Mutating a minibinder against a flavodoxin-like domain

The target, a flavodoxin-like domain-containing protein: MAKSLIVYFSHSGNTEVIANIINDKVKGDLFKIDTVEVYPTSYSEVVEVAKKEKESNSRPKVTTKVENMSYYNVIYIGFPNWWSTMPMSVFTFLESYDFTDKTVIPFCTHGGGKMGNSQVDIKKLCPKSNVLRGFSISGSSVRASEKEVSIWLQKLGMIP

The starting design, a 66-residue minibinder: DEENRREARELIRLARRYARRHPEARRDADDVIRVLERYGAEAAAQIADGPPRLDPVREEWRRRRR

A model of the two together, with the target as the first chain:
Amino acid sequence: MAKSLIVYFSHSGNTEVIANIINDKVKGDLFKIDTVEVYPTSYSEVVEVAKKEKESNSRPKVTTKVENMSYYNVIYIGFPNWWSTMPMSVFTFLESYDFTDKTVIPFCTHGGGKMGNSQVDIKKLCPKSNVLRGFSISGSSVRASEKEVSIWLQKLGMIP
Amino acid sequence: DEENRREARELIRLARRYARRHPEARRDADDVIRVLERYGAEAAAQIADGPPRLDPVREEWRRRRR
């Protein structure tokens, strides 16, 4: 059985729903990325903060650490699409560890932009890992996604 | 450009109509409208899924784009 870590950043909760559905099927460990600076709750304010972070190529500080990254051979990395890529705090996370020889599996919630450039960005940040084809889903659809997630995981060979 | 603004106007119209019928969603609708007025529909498609109270508006908008 693969030793899986399900890593995710979630602001509105929709990415967290998908992370839990994945983990119910793969039986790994969940890991939420938390940031030192708290994002605003207002949608319009988050849009502005996210834009500034991307344009300045910032690395918001994260508070949580994976203490035993070497234990896991499969890393799921989940995030909302923010301005056509991952939130910059996810870049902070991915830059903090060595993913050499691990399998990295993206998943993304979105408002219409699907994965954006995130698949490419993850390959750049994890060049010595096996980055598999990610899963994307509209945030409005996450609570009815169990079958879609199962099909995706089966196609990847992660569940029977 | 012009298509981005046209789609933004349509989504704004849908959000306003929905908020008139669902006063509890008015704050979220105003928030989304503010984003659409500033950045157009492309930004809404390229940013997070938006507030859950507006899921019916996003579903209607996606249907019209197909």

The site included a helical face of the target bearing Tyr43, Ser44, Val47 and Glu48, and nearby loops containing Ser12, Trp82, Trp83 and Gly111 to Gly113. The binder's second helix lay against that face, its short third helix and following loop ran along the target's loops, and its fourth helix reached target Ser140. All structures and effects described here come from computational prediction, with nothing measured.

1. Val35Ile left predicted binding essentially unchanged. On the binder's second helix, either side chain rested against target Tyr43, Ser44 and Val47, so the extra methyl group seemed to be tolerated without finding a new partner. The starting sequence remained the working design.

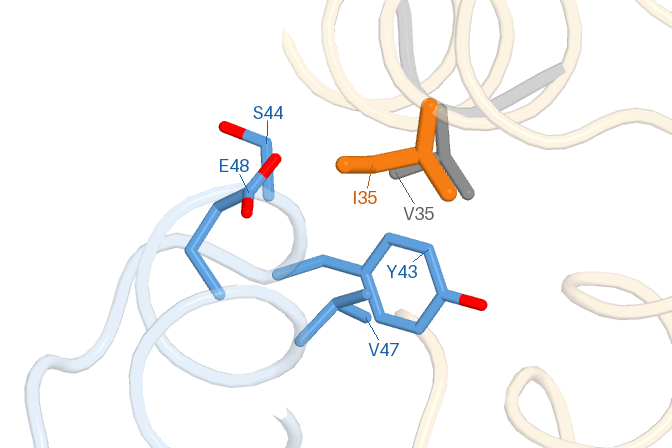
Val35Ile beside target Tyr43, Ser44, Val47 and Glu48, with the old side chain gray, the new one orange and target residues blue. Each close-up shows one of several predicted models, with close polar atoms joined by dashes; the description keeps to bonds found in a majority of the models.

2. Asp49Ile came out behind in the prediction. In the binder's loop, the aspartate had hydrogen-bonded to target Ser12 and Asn14. Isoleucine leaned on target Pro80 and Trp82 instead, and binder Ala45 lost its packing against target Gly112. Hydrophobic contact was apparently a poor exchange for those polar bonds, and Asp49 stayed.

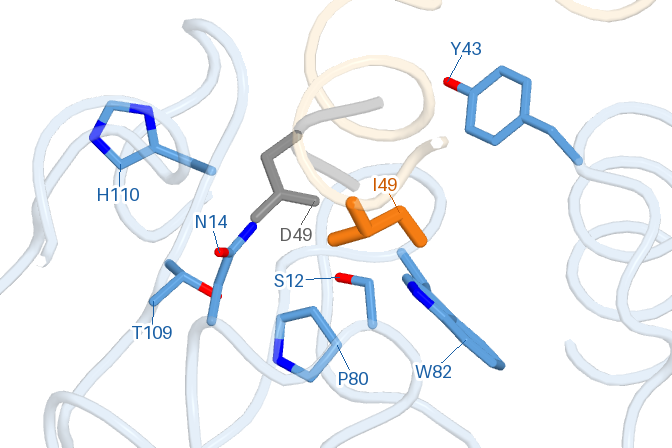
Asp49Ile with target Ser12, Asn14, Pro80 and Trp82.

3. Asp31Asn + Arg34Pro + Ala48Tyr + Glu59Met reduced predicted binding sharply and was discarded. The binder could not be placed reliably, leaving no new contacts to read. Proline could have disrupted the second helix, or tyrosine could have crowded the spot where Ala48 met target Pro80 and Asn81, but neither was tested alone.

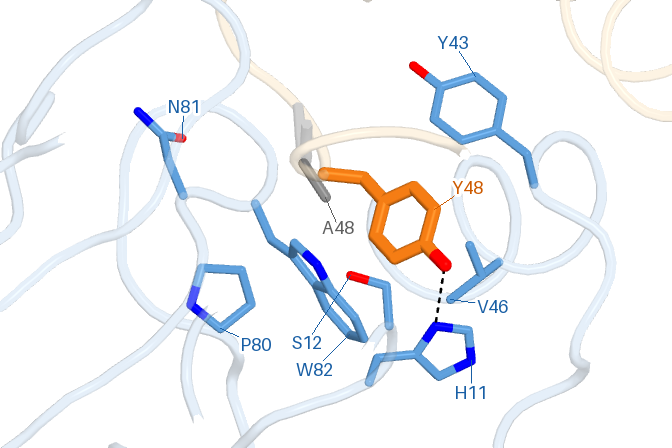
Ala48Tyr near target Pro80, Asn81 and Trp82.

4. Asp31Glu made no appreciable difference to predicted binding and was not adopted. At this second-helix position, the longer acid still hydrogen-bonded to target Ser42 and Ser44, although it gave up the bond to the Tyr43 backbone and the packing on Tyr43 and Ser44. The bonds to the serines may have been sufficient.

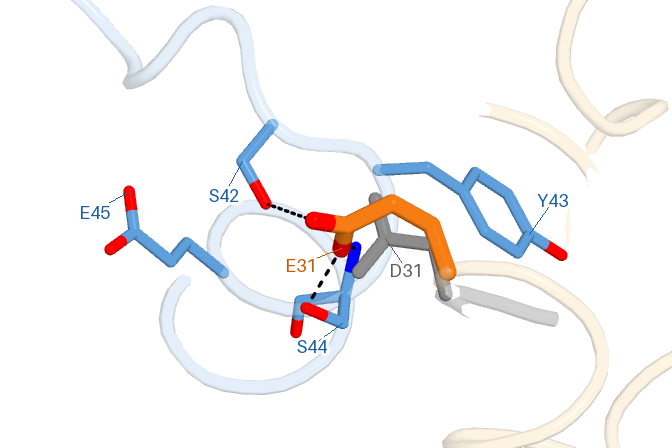
Asp31Glu beside target Ser42, Tyr43 and Ser44.

5. With Val35Phe + Gln46Phe + Ile47Gln + Arg58Leu, predicted binding was reduced. Phe46 entered a pocket lined by target Tyr43, Val46, Val47, Ala50, Trp82 and Trp83, while Gln47 moved to target Gly111, suggesting that this binder segment had slipped along the site. Backbone hydrogen bonds from binder positions 45 and 46 to target Gly113 and Trp83 disappeared, which may have outweighed the new packing. None of these mutations was kept.

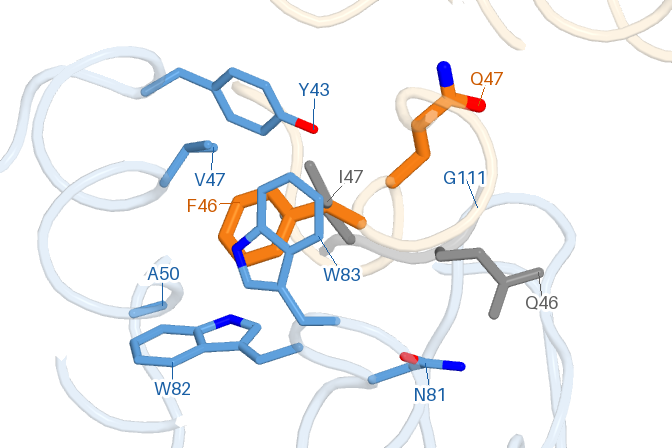
Gln46Phe + Ile47Gln among target Tyr43, Val47, Trp82, Trp83 and Gly111.

6. Ile47Phe improved predicted binding. From the binder's loop, isoleucine had reached only target Val47 and Trp83, whereas phenylalanine also met Tyr43, Val46, Ala50 and Trp82. The ring evidently filled this aromatic and aliphatic pocket more completely, with the neighboring backbone bonds intact. Binder Ala48 gained packing on target Asn81, though Ala45 lost it on Gly112. This candidate became the working design.

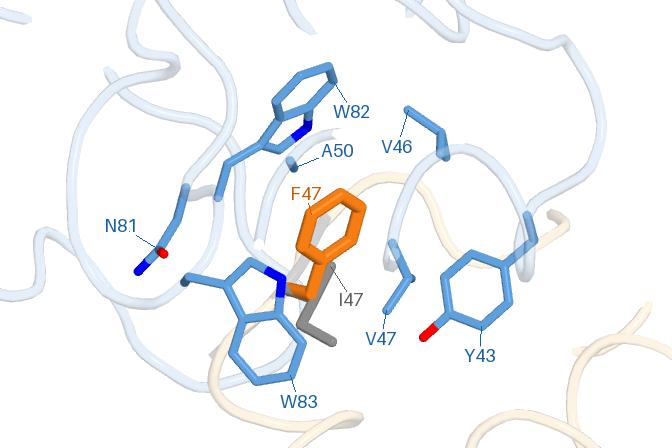
Ile47Phe among target Tyr43, Val46, Val47, Ala50, Trp82 and Trp83.

7. Asp31Ser + Arg38Lys + Ala45Glu + Arg58Lys came out ahead in the prediction, and all were carried forward. Ser31 still hydrogen-bonded to target Ser44, and Lys38 preserved the salt bridge to target Glu48. Glu45, in the third helix, restored packing on target Gly112. In the fourth helix, where arginine had lacked a stable partner, Lys58 lay against target Gly111 and bonded to its backbone. A glycine-rich loop leaves its backbone accessible, so these additions plausibly helped, but no single mutation can be credited.

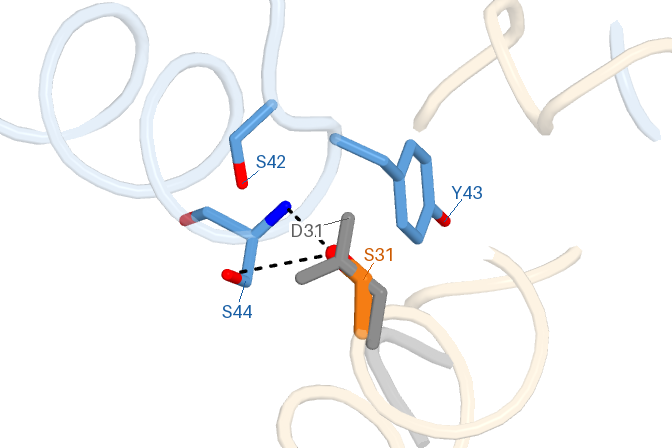
Asp31Ser beside target Ser42, Tyr43 and Ser44.

8. Glu59Tyr lowered predicted binding, so the glutamate was retained. It had only grazed target Ser140 from the fourth helix, and tyrosine made no lasting contact. So small a difference at the interface does not explain the loss.

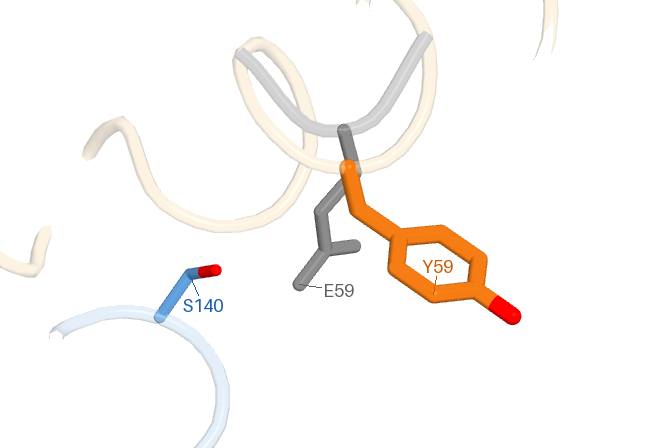
Glu59Tyr with target Ser140.

9. Ser31Thr + Phe47Arg + Ala48Met + Lys58Asn fell far behind in the prediction, with no dependable placement of the binder. Arginine would have brought a charge into the hydrophobic pocket that held Phe47, and methionine would have needed more room than Ala48 beside target Pro80, Asn81 and His110. Either was a possible cause, and the working design stood.

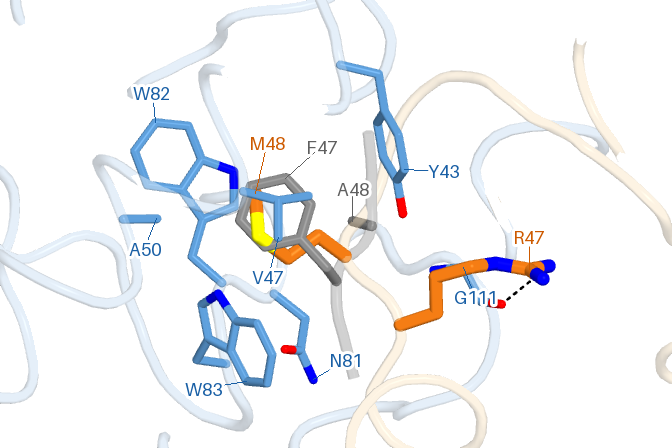
Ala48Met + Phe47Arg near target Tyr43, Asn81, Trp82 and Trp83.

10. Predicted binding dropped steeply with Val35Leu + Lys58Gln, and the pair was rejected. Leucine touched the same target residues as valine, but glutamine lost the hold on target Gly111. Packing also disappeared between binder Tyr39, Glu45 and Asp49 and target Val47, Gly112 and Ser12, respectively, although Asp49 gained a bond to Asn14. The interface seemed to loosen broadly, which either mutation could have initiated.

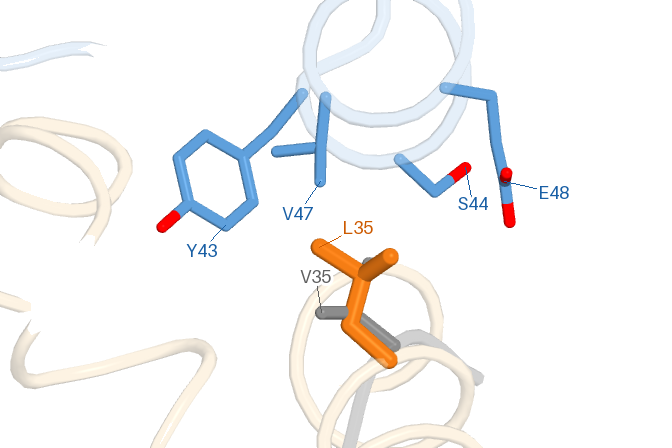
Val35Leu beside target Tyr43, Ser44, Val47 and Glu48.

11. For Ser31Tyr + Gly50Pro, predicted binding was greatly reduced, and neither was kept. Tyrosine rested on target Ser42 without serine's hydrogen bonds to Ser44. Proline packed against target Tyr43, which glycine had only brushed, but it would also have restricted the binder loop's backbone. Both the lost bonds and loop strain could have contributed.

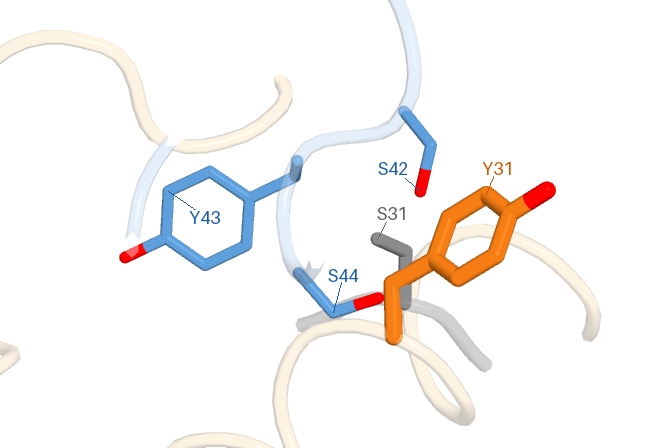
Ser31Tyr beside target Ser42, Tyr43 and Ser44.

12. Arg34Lys + Arg62Asp moved ahead in the prediction and became the working design. Lys34, on the second helix, scarcely reached target Ser44, to which arginine had hydrogen-bonded. Asp62, on the fourth, gave up arginine's bonds to target Ser138 and Ser140. These contacts do not account for the gain, though they suggest that the peripheral bonds were dispensable.

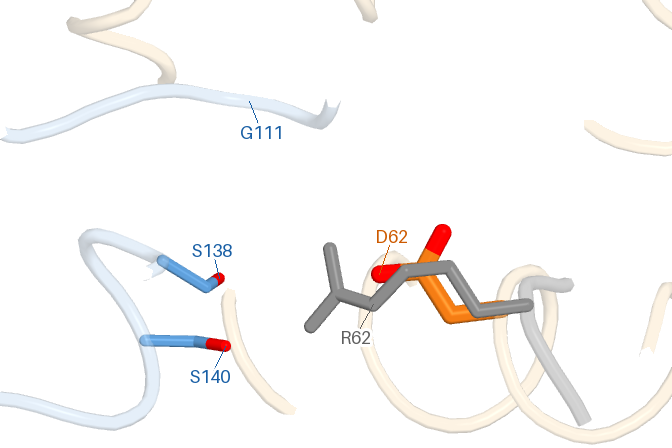
Arg62Asp with target Gly111, Ser138 and Ser140.

13. Ala43Val + Phe47Met + Pro51Lys + Glu59Gln weakened predicted binding and was set aside. Methionine stayed in the pocket but no longer reached target Val46 or Ala50, and Lys51 traded proline's packing on target Tyr43 for a bond to the Thr41 backbone. Binder Val43 packed on target Trp83, and Gln59 bonded to the Ser140 backbone. Those gains may have been too little to offset the poorer hydrophobic fit.

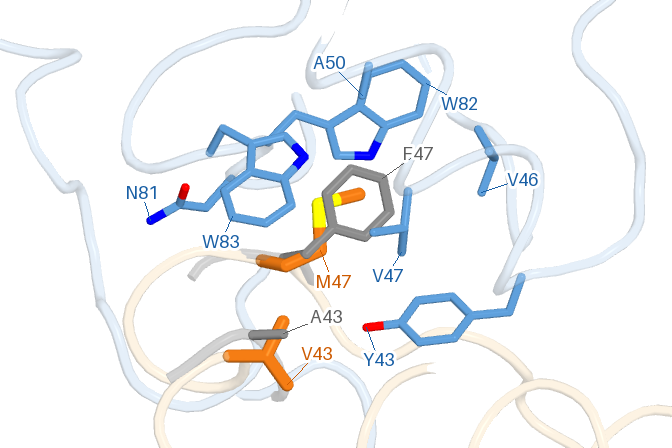
Phe47Met + Ala43Val near target Tyr43, Val46, Ala50, Trp82 and Trp83.

14. Val35Glu + Phe47Tyr finished well behind in the prediction and was dropped. Glu35 kept valine's neighbors but put a negative charge near target Glu48. Tyr47 lost contact with target Ala50 and Trp83, and binder Gln46 lost its backbone bond to target Ser84, despite new contacts from binder Glu42 and Ala43. Charge repulsion and a hydroxyl ill suited to the pocket were both plausible causes.

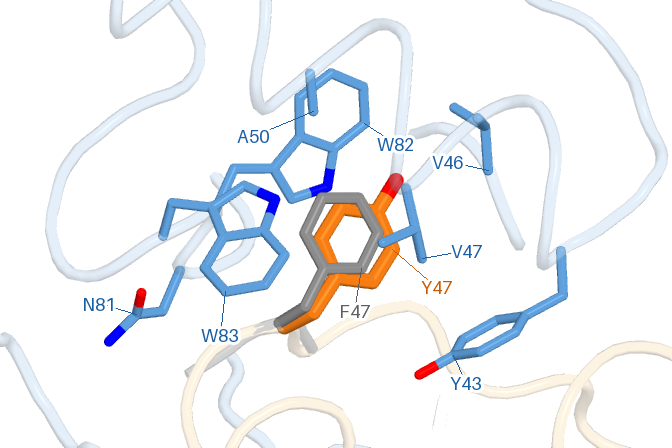
Phe47Tyr among target Tyr43, Val46, Val47, Ala50, Trp82 and Trp83.

15. Lys34Asn + Glu45Lys reduced predicted binding, leaving the working design as it was. Asn34 lost an already marginal contact with target Ser44, while Lys45 kept the packing on target Gly112 and the backbone bond to Gly113. Elsewhere, binder Asp49 left target His11, and Lys58 replaced Glu59 against target Ser140. These small shifts gave no clear explanation.

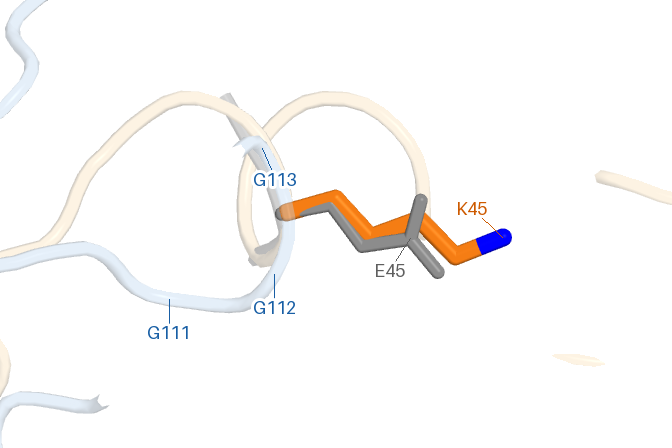
Glu45Lys beside target Gly111, Gly112 and Gly113.

16. The prediction put Ser31Lys + Ala43Val + Glu45Asp + Ala48Leu far behind and yielded no trustworthy arrangement of the complex, so it was not retained. Like the other candidates that enlarged Ala48, it may have crowded the binder loop away from target Asn81. Lysine could also have disturbed the hydrogen bonds to target Ser42, Tyr43 and Ser44.

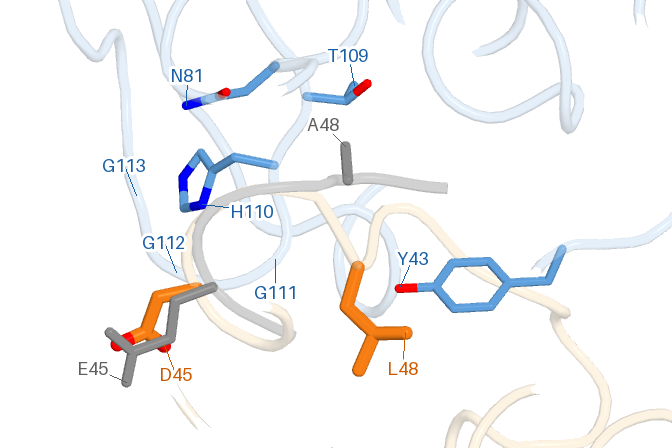
Ala48Leu + Glu45Asp near target Asn81, His110 and Gly111 to Gly113.

The best design overall was candidate 12, carrying Asp31Ser + Arg34Lys + Arg38Lys + Ala45Glu + Ile47Phe + Arg58Lys + Arg62Asp. Its predicted binding was much improved over the start, and its interface was modelled with confidence.

The final sequence: DEENRREARELIRLARRYARRHPEARRDADSVIKVLEKYGAEAAEQFADGPPRLDPVKEEWDRRRR

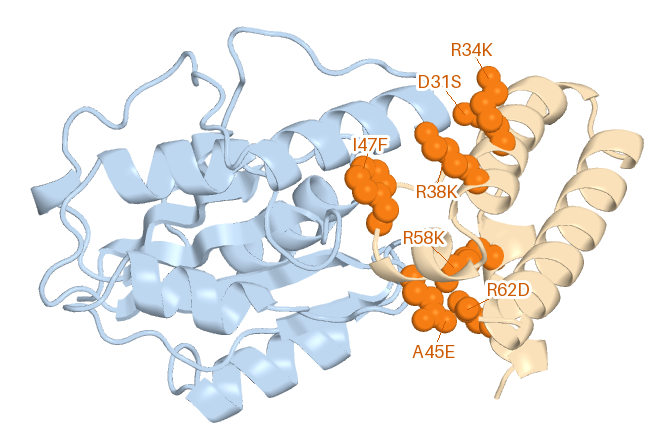
The whole final complex, with the target pale blue, the binder pale orange and side chains that differ from the start shown as orange spheres.

Most clearly, the predictions favored phenylalanine at binder position 47, filling the pocket between the target's helix and Trp82 and Trp83. Around it, they favored binder positions 45, 46 and 48 holding backbone bonds to target Gly113, Trp83, Ser84 and Asn81, with a small alanine at 48 and aspartate at 49 bonding to target Ser12. On the second helix, the preferred pattern was serine or an acid at 31 for the target's serines, valine or isoleucine at 35 against target Tyr43 and Val47, and a basic residue at 38 facing target Glu48, which the unvaried Tyr39 also engaged. Glu45 and Lys58 appeared to suit the target's glycine loop.

The predictions argued against isoleucine at binder position 49 and tyrosine at 59. Less certainly, because these came only in combinations, they disfavored bulk at 48 or 31, a polar or charged side chain at 47, an acid at 35, and new prolines at 34 or 50.